# Fitting a nanobody to a bacterial zinc transporter

The nanobody covers a helical surface of its target, a bacterial zinc transporter, where small alanine side chains lie among polar and charged ones. None of these binders was made or assayed, so structures and binding effects alike are predictions.

Target sequence: MSEKSTIEKLQILLPHWVEHNNNHEAEFSKWAEAAGQAGEKSLAELLNKAVASMAATDAILKEALKLVGGPGKEHHHHHHHGHDHDHDHHHN

Starting nanobody: EVQLVESGGGLVQPGRSLTLSCAASGFTVSTNVMGWYRQAPGKQRELVAAIYKTGSLYADSVKGRFTISRDNAKNSIYLQMNSLRPEDTALYYCAAHIISTGDTYWGQGTQVTVSS

Backbone model:
């Protein structure tokens, strides 16, 4: 019973999936601009539409992350230099 | 500092219209993905409409009735809601997706209630 639960795994996976989506969105946006400059307006529109659709998907994944209690400790161990705050769930 | 401020919600009868507004500061609306989302009690937040550099997209349930638009001079987006139905009752949120960072920002929400 020392294995991570499904919820604990999703706390790690969901931030990673959003980050990967953001990387694709940046690339799609870059190539949409290039396509537009090359006179391919319909292609640029489709790539920009894909970015917008993926942003909406990211919003859904972020809601799922809230349901599982927020991000896990996947990468935070490497960056977590001992804050160990009782930071609230609404840190701004 | 990124800020999004919605306005324009209210109580209306079915078949009527409302216009929602969202004033943005701290980033440029025309170069990012802006959207309207809604959340009814007990339901997930769902996309209503998004506007991006070269176009817009809509949820199937609102196509032909709702129109998203942008005013670059006012750094604002709008949602014109026509032929409102009781199922459109929800808290409506403006959202900004900053393409360069992947960050998403949300407004506080404005309530739309469609009831006889």
């Amino acid at each position: 019973m020392s294995e991570k639960s499904t919820i604990e795994k999703l706390q790690i996976l969901l931030p990673h999936w959003v980050e990967h989506n953001n990387n694709h969105e940046a690339e799609f946006s870059k190539w949409a601009e290039a396509a537009g400059q090359a006179g391919e307006k319909s292609l640029a529109e489709l790539l920009n539409k894909a970015v917008a659709s993926m942003a909406a998907t990211d919003a859904i994944l972020k809601e799922a992350l809230k349901l599982v209690g927020g991000p896990g400790k996947e990468h935070h161990h490497h960056h977590h230099h001992g804050h160990d705050h009782d930071h609230d769930h609404h840190h701004n | 500092e990124v800020q999004l401020v919605e306005s324009g919600g209210g109580l209306v009868q079915p078949g009527r219209s409302l216009t929602l507004s969202c004033a943005a500061s701290g980033f440029t609306v025309s170069t990012n993905v802006m959207g309207w989302y809604r959340q009814a009690p007990g339901k997930q937040r769902e996309l209503v409409a998004a506007i991006y550099k070269t176009g817009s997209l809509y949820a199937d349930s609102v196509k032909g009735r709702f129109t998203i638009s942008r005013d670059n001079a006012k750094n604002s987006i709008y949602l014109q809601m026509n032929s409102l139905r009781p199922e459109d009752t929800a808290l409506y949120y403006c959202a900004a997706h900053i393409i360069s960072t992947g960050d998403t920002y949300w407004g506080q929400g404005t309530q739309v209630t469609v009831s006889s």

Numbering runs sequentially along each chain, not by an antibody scheme. Residues belong to the binder unless marked as the target's. Binder position 33 lies in the CDR1 loop, 50–57 in or beside CDR2, and 97–105 in CDR3. Each mutant is built from, and compared with, the best design so far.

## 1. T54N/L57F

In CDR2, T54 hydrogen-bonds to target E45 and N48, while L57 rests against target K49 and A52. Would the nanobody bind better or worse after T54N/L57F?

Better, the model predicts, and both changes carry forward. N54 keeps the bond to target N48 and lies against target E45, F57 meets target K49 and S53, and Y52 switches its hydrogen bond from target E45 to S29. The ring may cover the lysine's hydrocarbon stem well.

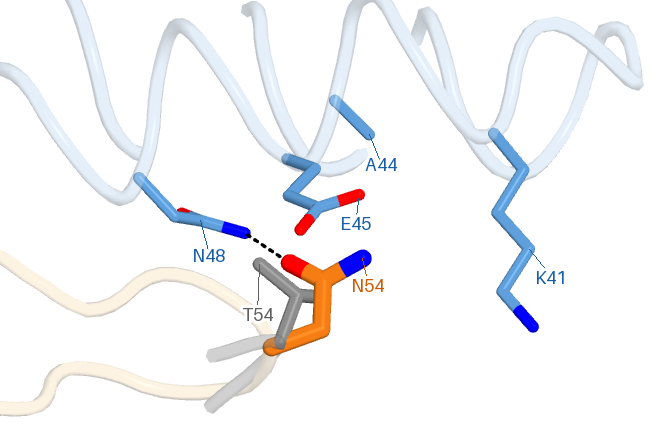
T54N beside target K41, E45 and N48, with the old side chain gray, the new orange and target residues blue. These views use one predicted model apiece and draw its polar contacts as dashes; the text goes by what most predictions agree on, which may be fewer bonds.

## 2. H97F/I99A/S100K

In CDR3, H97 hydrogen-bonds to target N22 and E25, I99 touches target A26, and S100 has no steady partner. What is H97F/I99A/S100K likely to do to binding?

It is predicted to diminish it greatly. No reliable bound arrangement emerges. Phenylalanine cannot make histidine's hydrogen bonds, which may contribute.

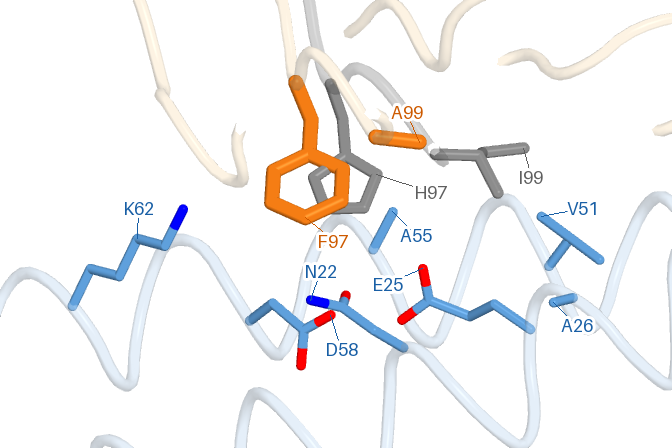
H97F and I99A near target N22, E25 and A26.

## 3. V33W/Y52T/D103L

V33 sits on target A52 and A55, Y52 contacts target S29, N48 and V51, and D103 grazes target K62. In the model, does V33W/Y52T/D103L tighten or loosen the complex?

It loosens it considerably. The nanobody docks differently, with W33 hydrogen-bonding to target N48 and T52 scarcely making contact. Tryptophan may be too bulky here, and threonine too short.

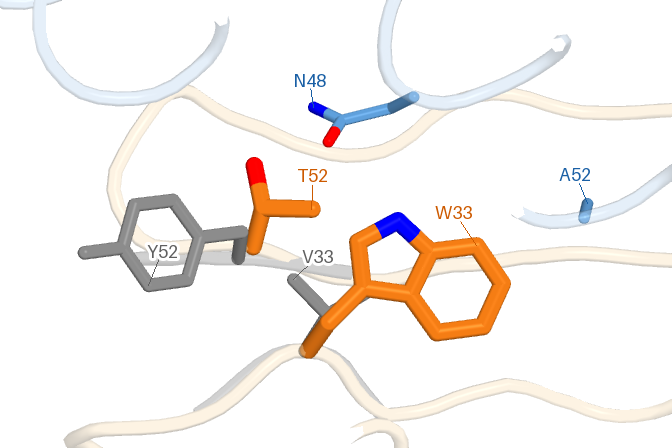
V33W and Y52T near target N48 and A52, with the old binder laid onto the new pose.

## 4. I51V/H97R/T101D

I51 and T101 only brush the target, whereas H97 contacts target N22, E25, A55 and D58. Would binding be better or worse after I51V/H97R/T101D?

Much worse, by prediction. R97 forms a salt bridge with target E25, but the binder shifts and V33 leaves target A52 and A55. Accommodating the long arginine may cost more than the charge pair returns.

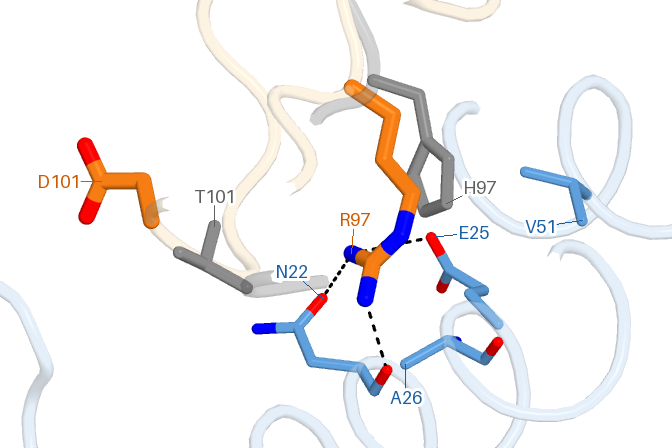
H97R and T101D near target N22, E25 and V51, with the old binder laid onto the new pose.

## 5. V33F/Y52Q/G55Y

V33 covers target A52 and A55, Y52 hydrogen-bonds to target S29, and G55 skims target E45, N48 and K49. What should V33F/Y52Q/G55Y do to binding?

The model expects it to weaken sharply and finds no convincing placement. Rings at 33 and 55 may crowd the target helix.

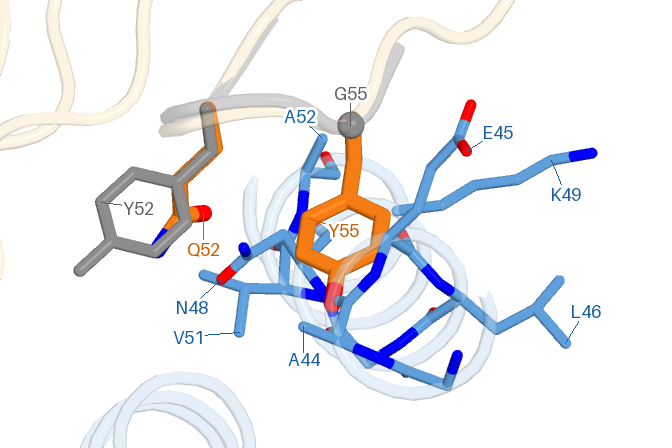
Y52Q and G55Y near target E45, N48 and K49, with the mutant laid onto the earlier pose.

## 6. I51E/K53Y/S56W

K53 leans on target N48, while I51 and S56 lightly touch target A52 and K49, respectively. Does I51E/K53Y/S56W tighten or loosen the modelled complex?

It loosens it. The new residues keep similar contacts, but F57 loses target K49 and H97 loses target D58. The added bulk or charge may disturb CDR2.

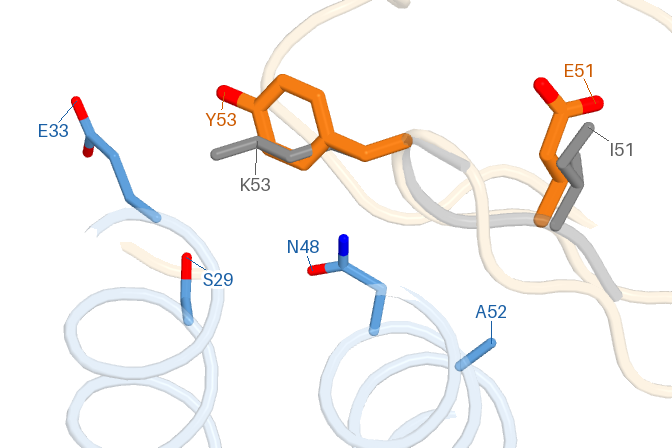
K53Y and I51E near target N48 and A52.

## 7. F57M/D103Y

F57 lies against target K49 and S53, and D103 just reaches target K62. Would the nanobody bind better or worse after F57M/D103Y?

Far worse, in the prediction. Both new residues make only faint contact, the binder shifts, and framework L47 leaves target A56. Flexible methionine may brace CDR2 less well than the ring.

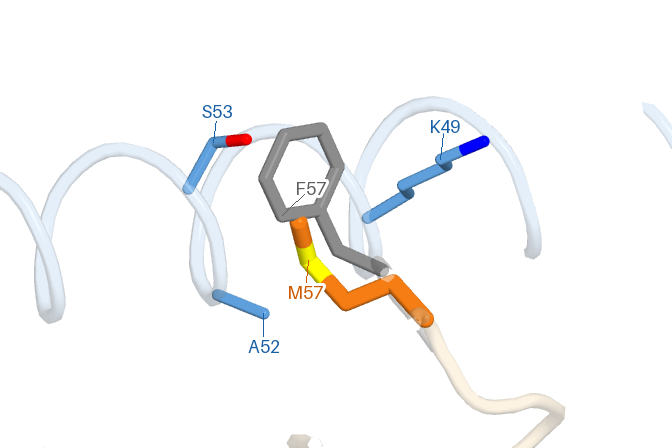
F57M beside target K49, A52 and S53.

## 8. Y52H/K53G/I99L

Y52 contacts target S29, N48 and V51, K53 touches target N48, and I99 meets target A26. What is Y52H/K53G/I99L likely to do to binding?

It is predicted to enhance it, making this the best design so far. H52 preserves tyrosine's contacts, and G53 hardly touches the target. L99 rests on target E25 while its backbone hydrogen-bonds to target N22, and N54 gains a bond to the backbone of target E45. Smaller CDR2 side chains may let both loops settle better.

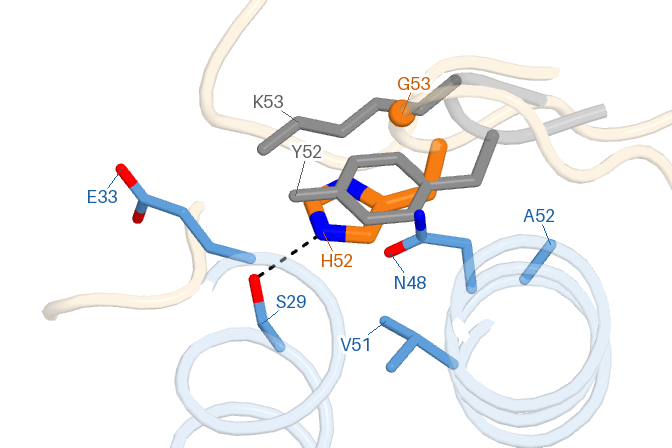
Y52H and K53G near target S29, N48 and V51.

## 9. I51M/F57S/I98N

I51 and I98 make only glancing contact, while F57 covers target K49 and S53. In the model, does I51M/F57S/I98N tighten or loosen the complex?

It loosens it. S57 hydrogen-bonds to target S53 but gives up target K49, and M51 and N98 remain peripheral. The bond probably does not replace the lost nonpolar contact.

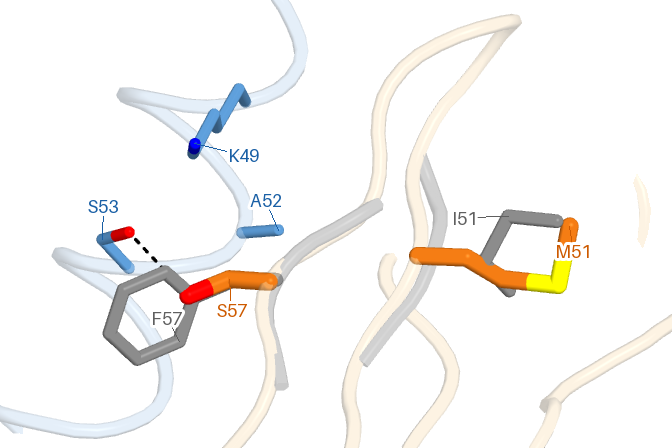
F57S and I51M near target K49, A52 and S53.

## 10. I51W/N54Q/Y105N

N54 hydrogen-bonds to target N48 and the backbone of target K41 and E45. I51 grazes target A52, and Y105 has no steady partner. Would binding be better or worse after I51W/N54Q/Y105N?

Much worse, the model suggests. Q54 loses those bonds, while contacts at 51 and 105 are unchanged. Glutamine's extra methylene plausibly puts its amide out of register.

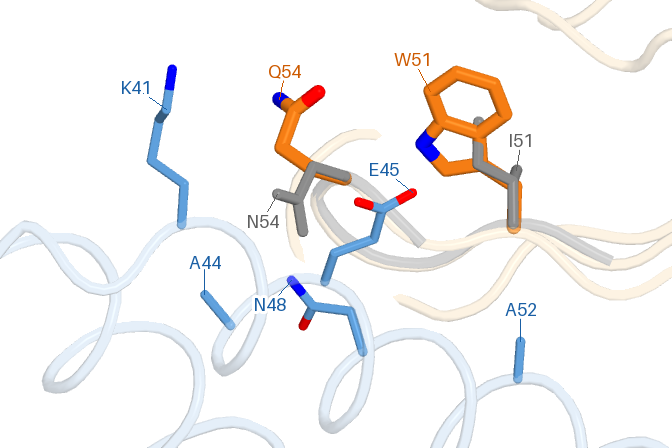
N54Q and I51W near target K41, E45, N48 and A52.

## 11. G55H/G102N

G55 skims target E45, N48 and K49, and the G102 backbone hydrogen-bonds to target K62. What is G55H/G102N likely to do to binding?

A large loss is predicted, with no dependable docking. Either glycine may allow a close approach or loop shape that a side chain prevents.

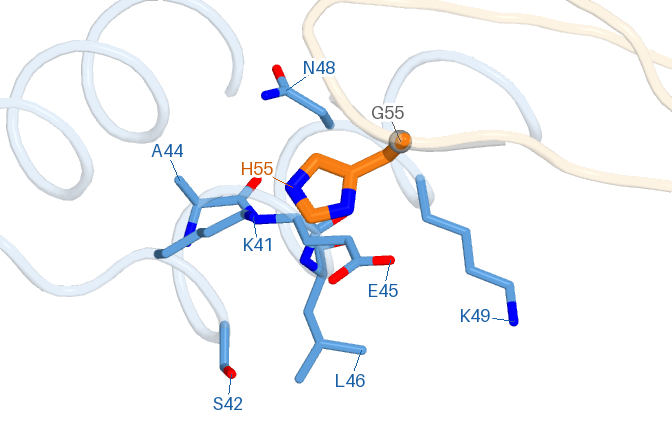
G55H near target E45, N48 and K49, with the mutant laid onto the earlier pose.

## 12. H52Y/N54T/F57L

H52 bonds to target S29, N54 to target K41, E45 and N48, and F57 touches target K49 and S53. Does restoring the starting residues with H52Y/N54T/F57L tighten or loosen the modelled complex?

It loosens it. Y52 and L57 keep their predecessors' partners, but T54 lacks the bonds to the target backbone. The binder shifts and L99 loses its bond to target N22, so missing hydrogen bonds may be responsible.

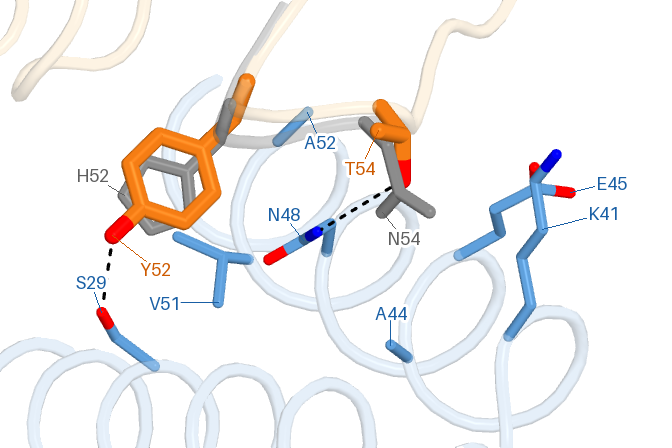
H52Y and N54T near target S29, K41, E45 and N48.

## 13. G53S/D103Y

G53 and D103 only brush target N48 and K62, respectively. Would the nanobody bind better or worse after G53S/D103Y?

Worse, according to the model. The new serine hydrogen-bonds to target N48, but N54 loses its bond to target E45, F57 leaves target K49, and Y103 finds no steady partner. The added bond may come at its neighbours' expense.

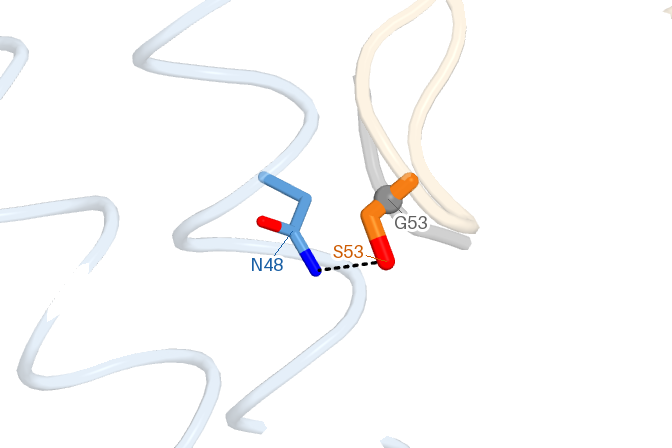
G53S beside target N48.

## 14. H52V/F57E/H97N

H52 hydrogen-bonds to target S29 and H97 to target N22 and E25, while F57 rests on target K49 and S53. What should H52V/F57E/H97N do to binding?

It is expected to diminish it. E57 gains a salt bridge to target K49 and a hydrogen bond to target S53. However, V52 and N97 lack the histidines' hydrogen bonds, which may outweigh those gains.

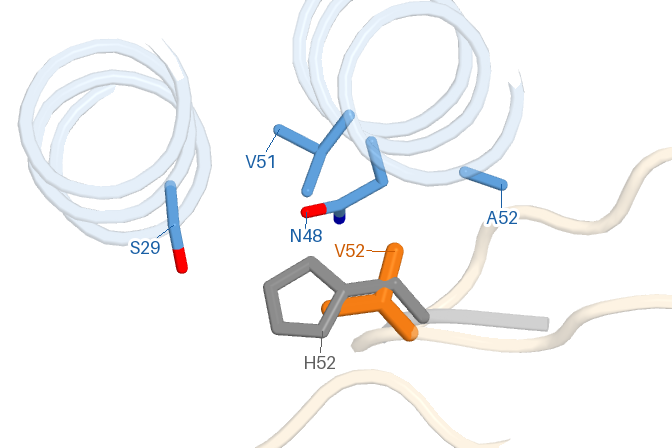
H52V near target S29, N48, V51 and A52.

## 15. G55D/H97T/G102E

G55 lies near target E45, H97 bonds to target N22 and E25, and G102 bonds to target K62. In the model, does G55D/H97T/G102E tighten or loosen the complex?

It loosens it greatly, leaving no trustworthy arrangement to inspect. Replacing the glycines, losing histidine's bonds or repelling target E45 could each contribute.

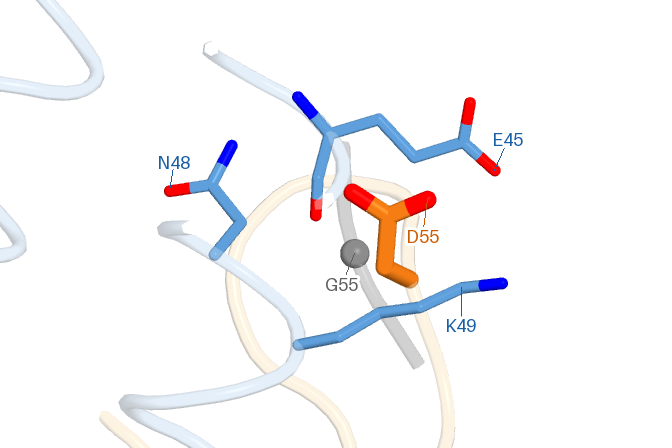
G55D beside target E45, N48 and K49.

## 16. H52Y/F57Y/D103E

H52 contacts target S29, N48 and V51, F57 meets target K49 and S53, and D103 grazes target K62. Would binding be better or worse after H52Y/F57Y/D103E?

Far worse is the prediction. The model cannot place the binder reliably, so contacts offer no explanation. Earlier designs accommodated Y52, which casts suspicion on the other changes or the combination.

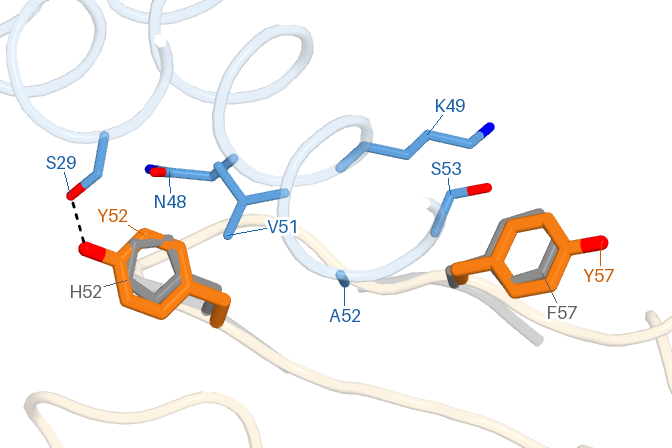
H52Y and F57Y near target S29, N48, K49 and S53.

## 17. V33T/S56E/F57I

V33 sits on target A52 and A55, S56 brushes target K49, and F57 covers target K49 and S53. What is V33T/S56E/F57I likely to do to binding?

It is predicted to enhance it, and these changes are kept. T33 retains valine's contacts, I57 spans target K49, A52 and S53, and L99 gains target A26. Isoleucine may fit this patch more snugly, and E56 may attract target K49 despite minimal contact.

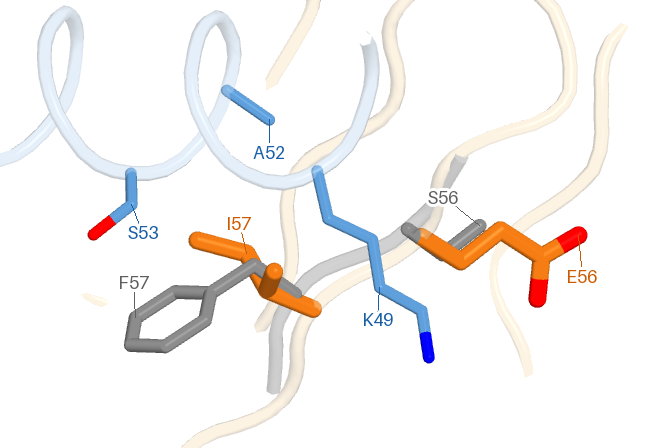
F57I and S56E near target K49, A52 and S53.

## What this target wants

Mutant 17 is the best overall, predicted to bind far better than the start. It carries V33T/Y52H/K53G/N54 in place of T54, together with S56E/L57I/I99L.

Final nanobody: EVQLVESGGGLVQPGRSLTLSCAASGFTVSTNTMGWYRQAPGKQRELVAAIHGNGEIYADSVKGRFTISRDNAKNSIYLQMNSLRPEDTALYYCAAHILSTGDTYWGQGTQVTVSS

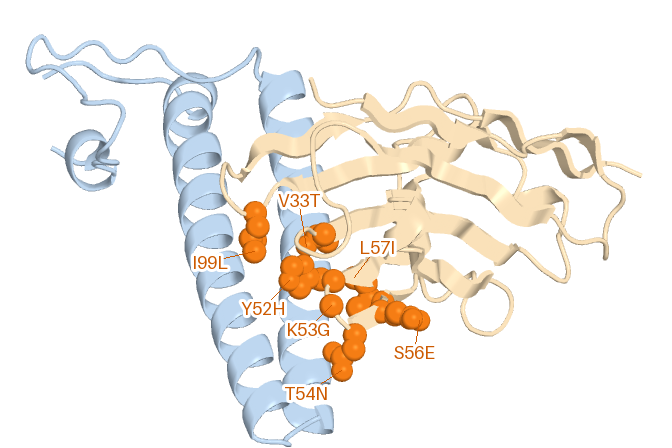
The final complex, with the target pale blue, the binder pale orange and side chains that differ from the start as orange spheres.

Changes always came in groups, so individual preferences are inferences. The predictions favor moderate-sized side chains over the alanine-rich centre: threonine or valine at 33 on target A52 and A55, and nonpolar isoleucine or phenylalanine at 57 against target K49 and S53. Framework Y37 and L47 cover target A59 and A56.

Around this centre, they favor well-placed hydrogen bonds: H52 to target S29, N54 to target N48, H97 to target N22 and E25, the L99 backbone to target N22, and T104 and the G102 backbone to target K62.

They favor glycine at 53, 55 and 102, and disfavor mutants with large rings at 33, a longer amide at 54 or replacements for H97. A new salt bridge or hydrogen bond appears not to pay when it comes with the loss of these established contacts.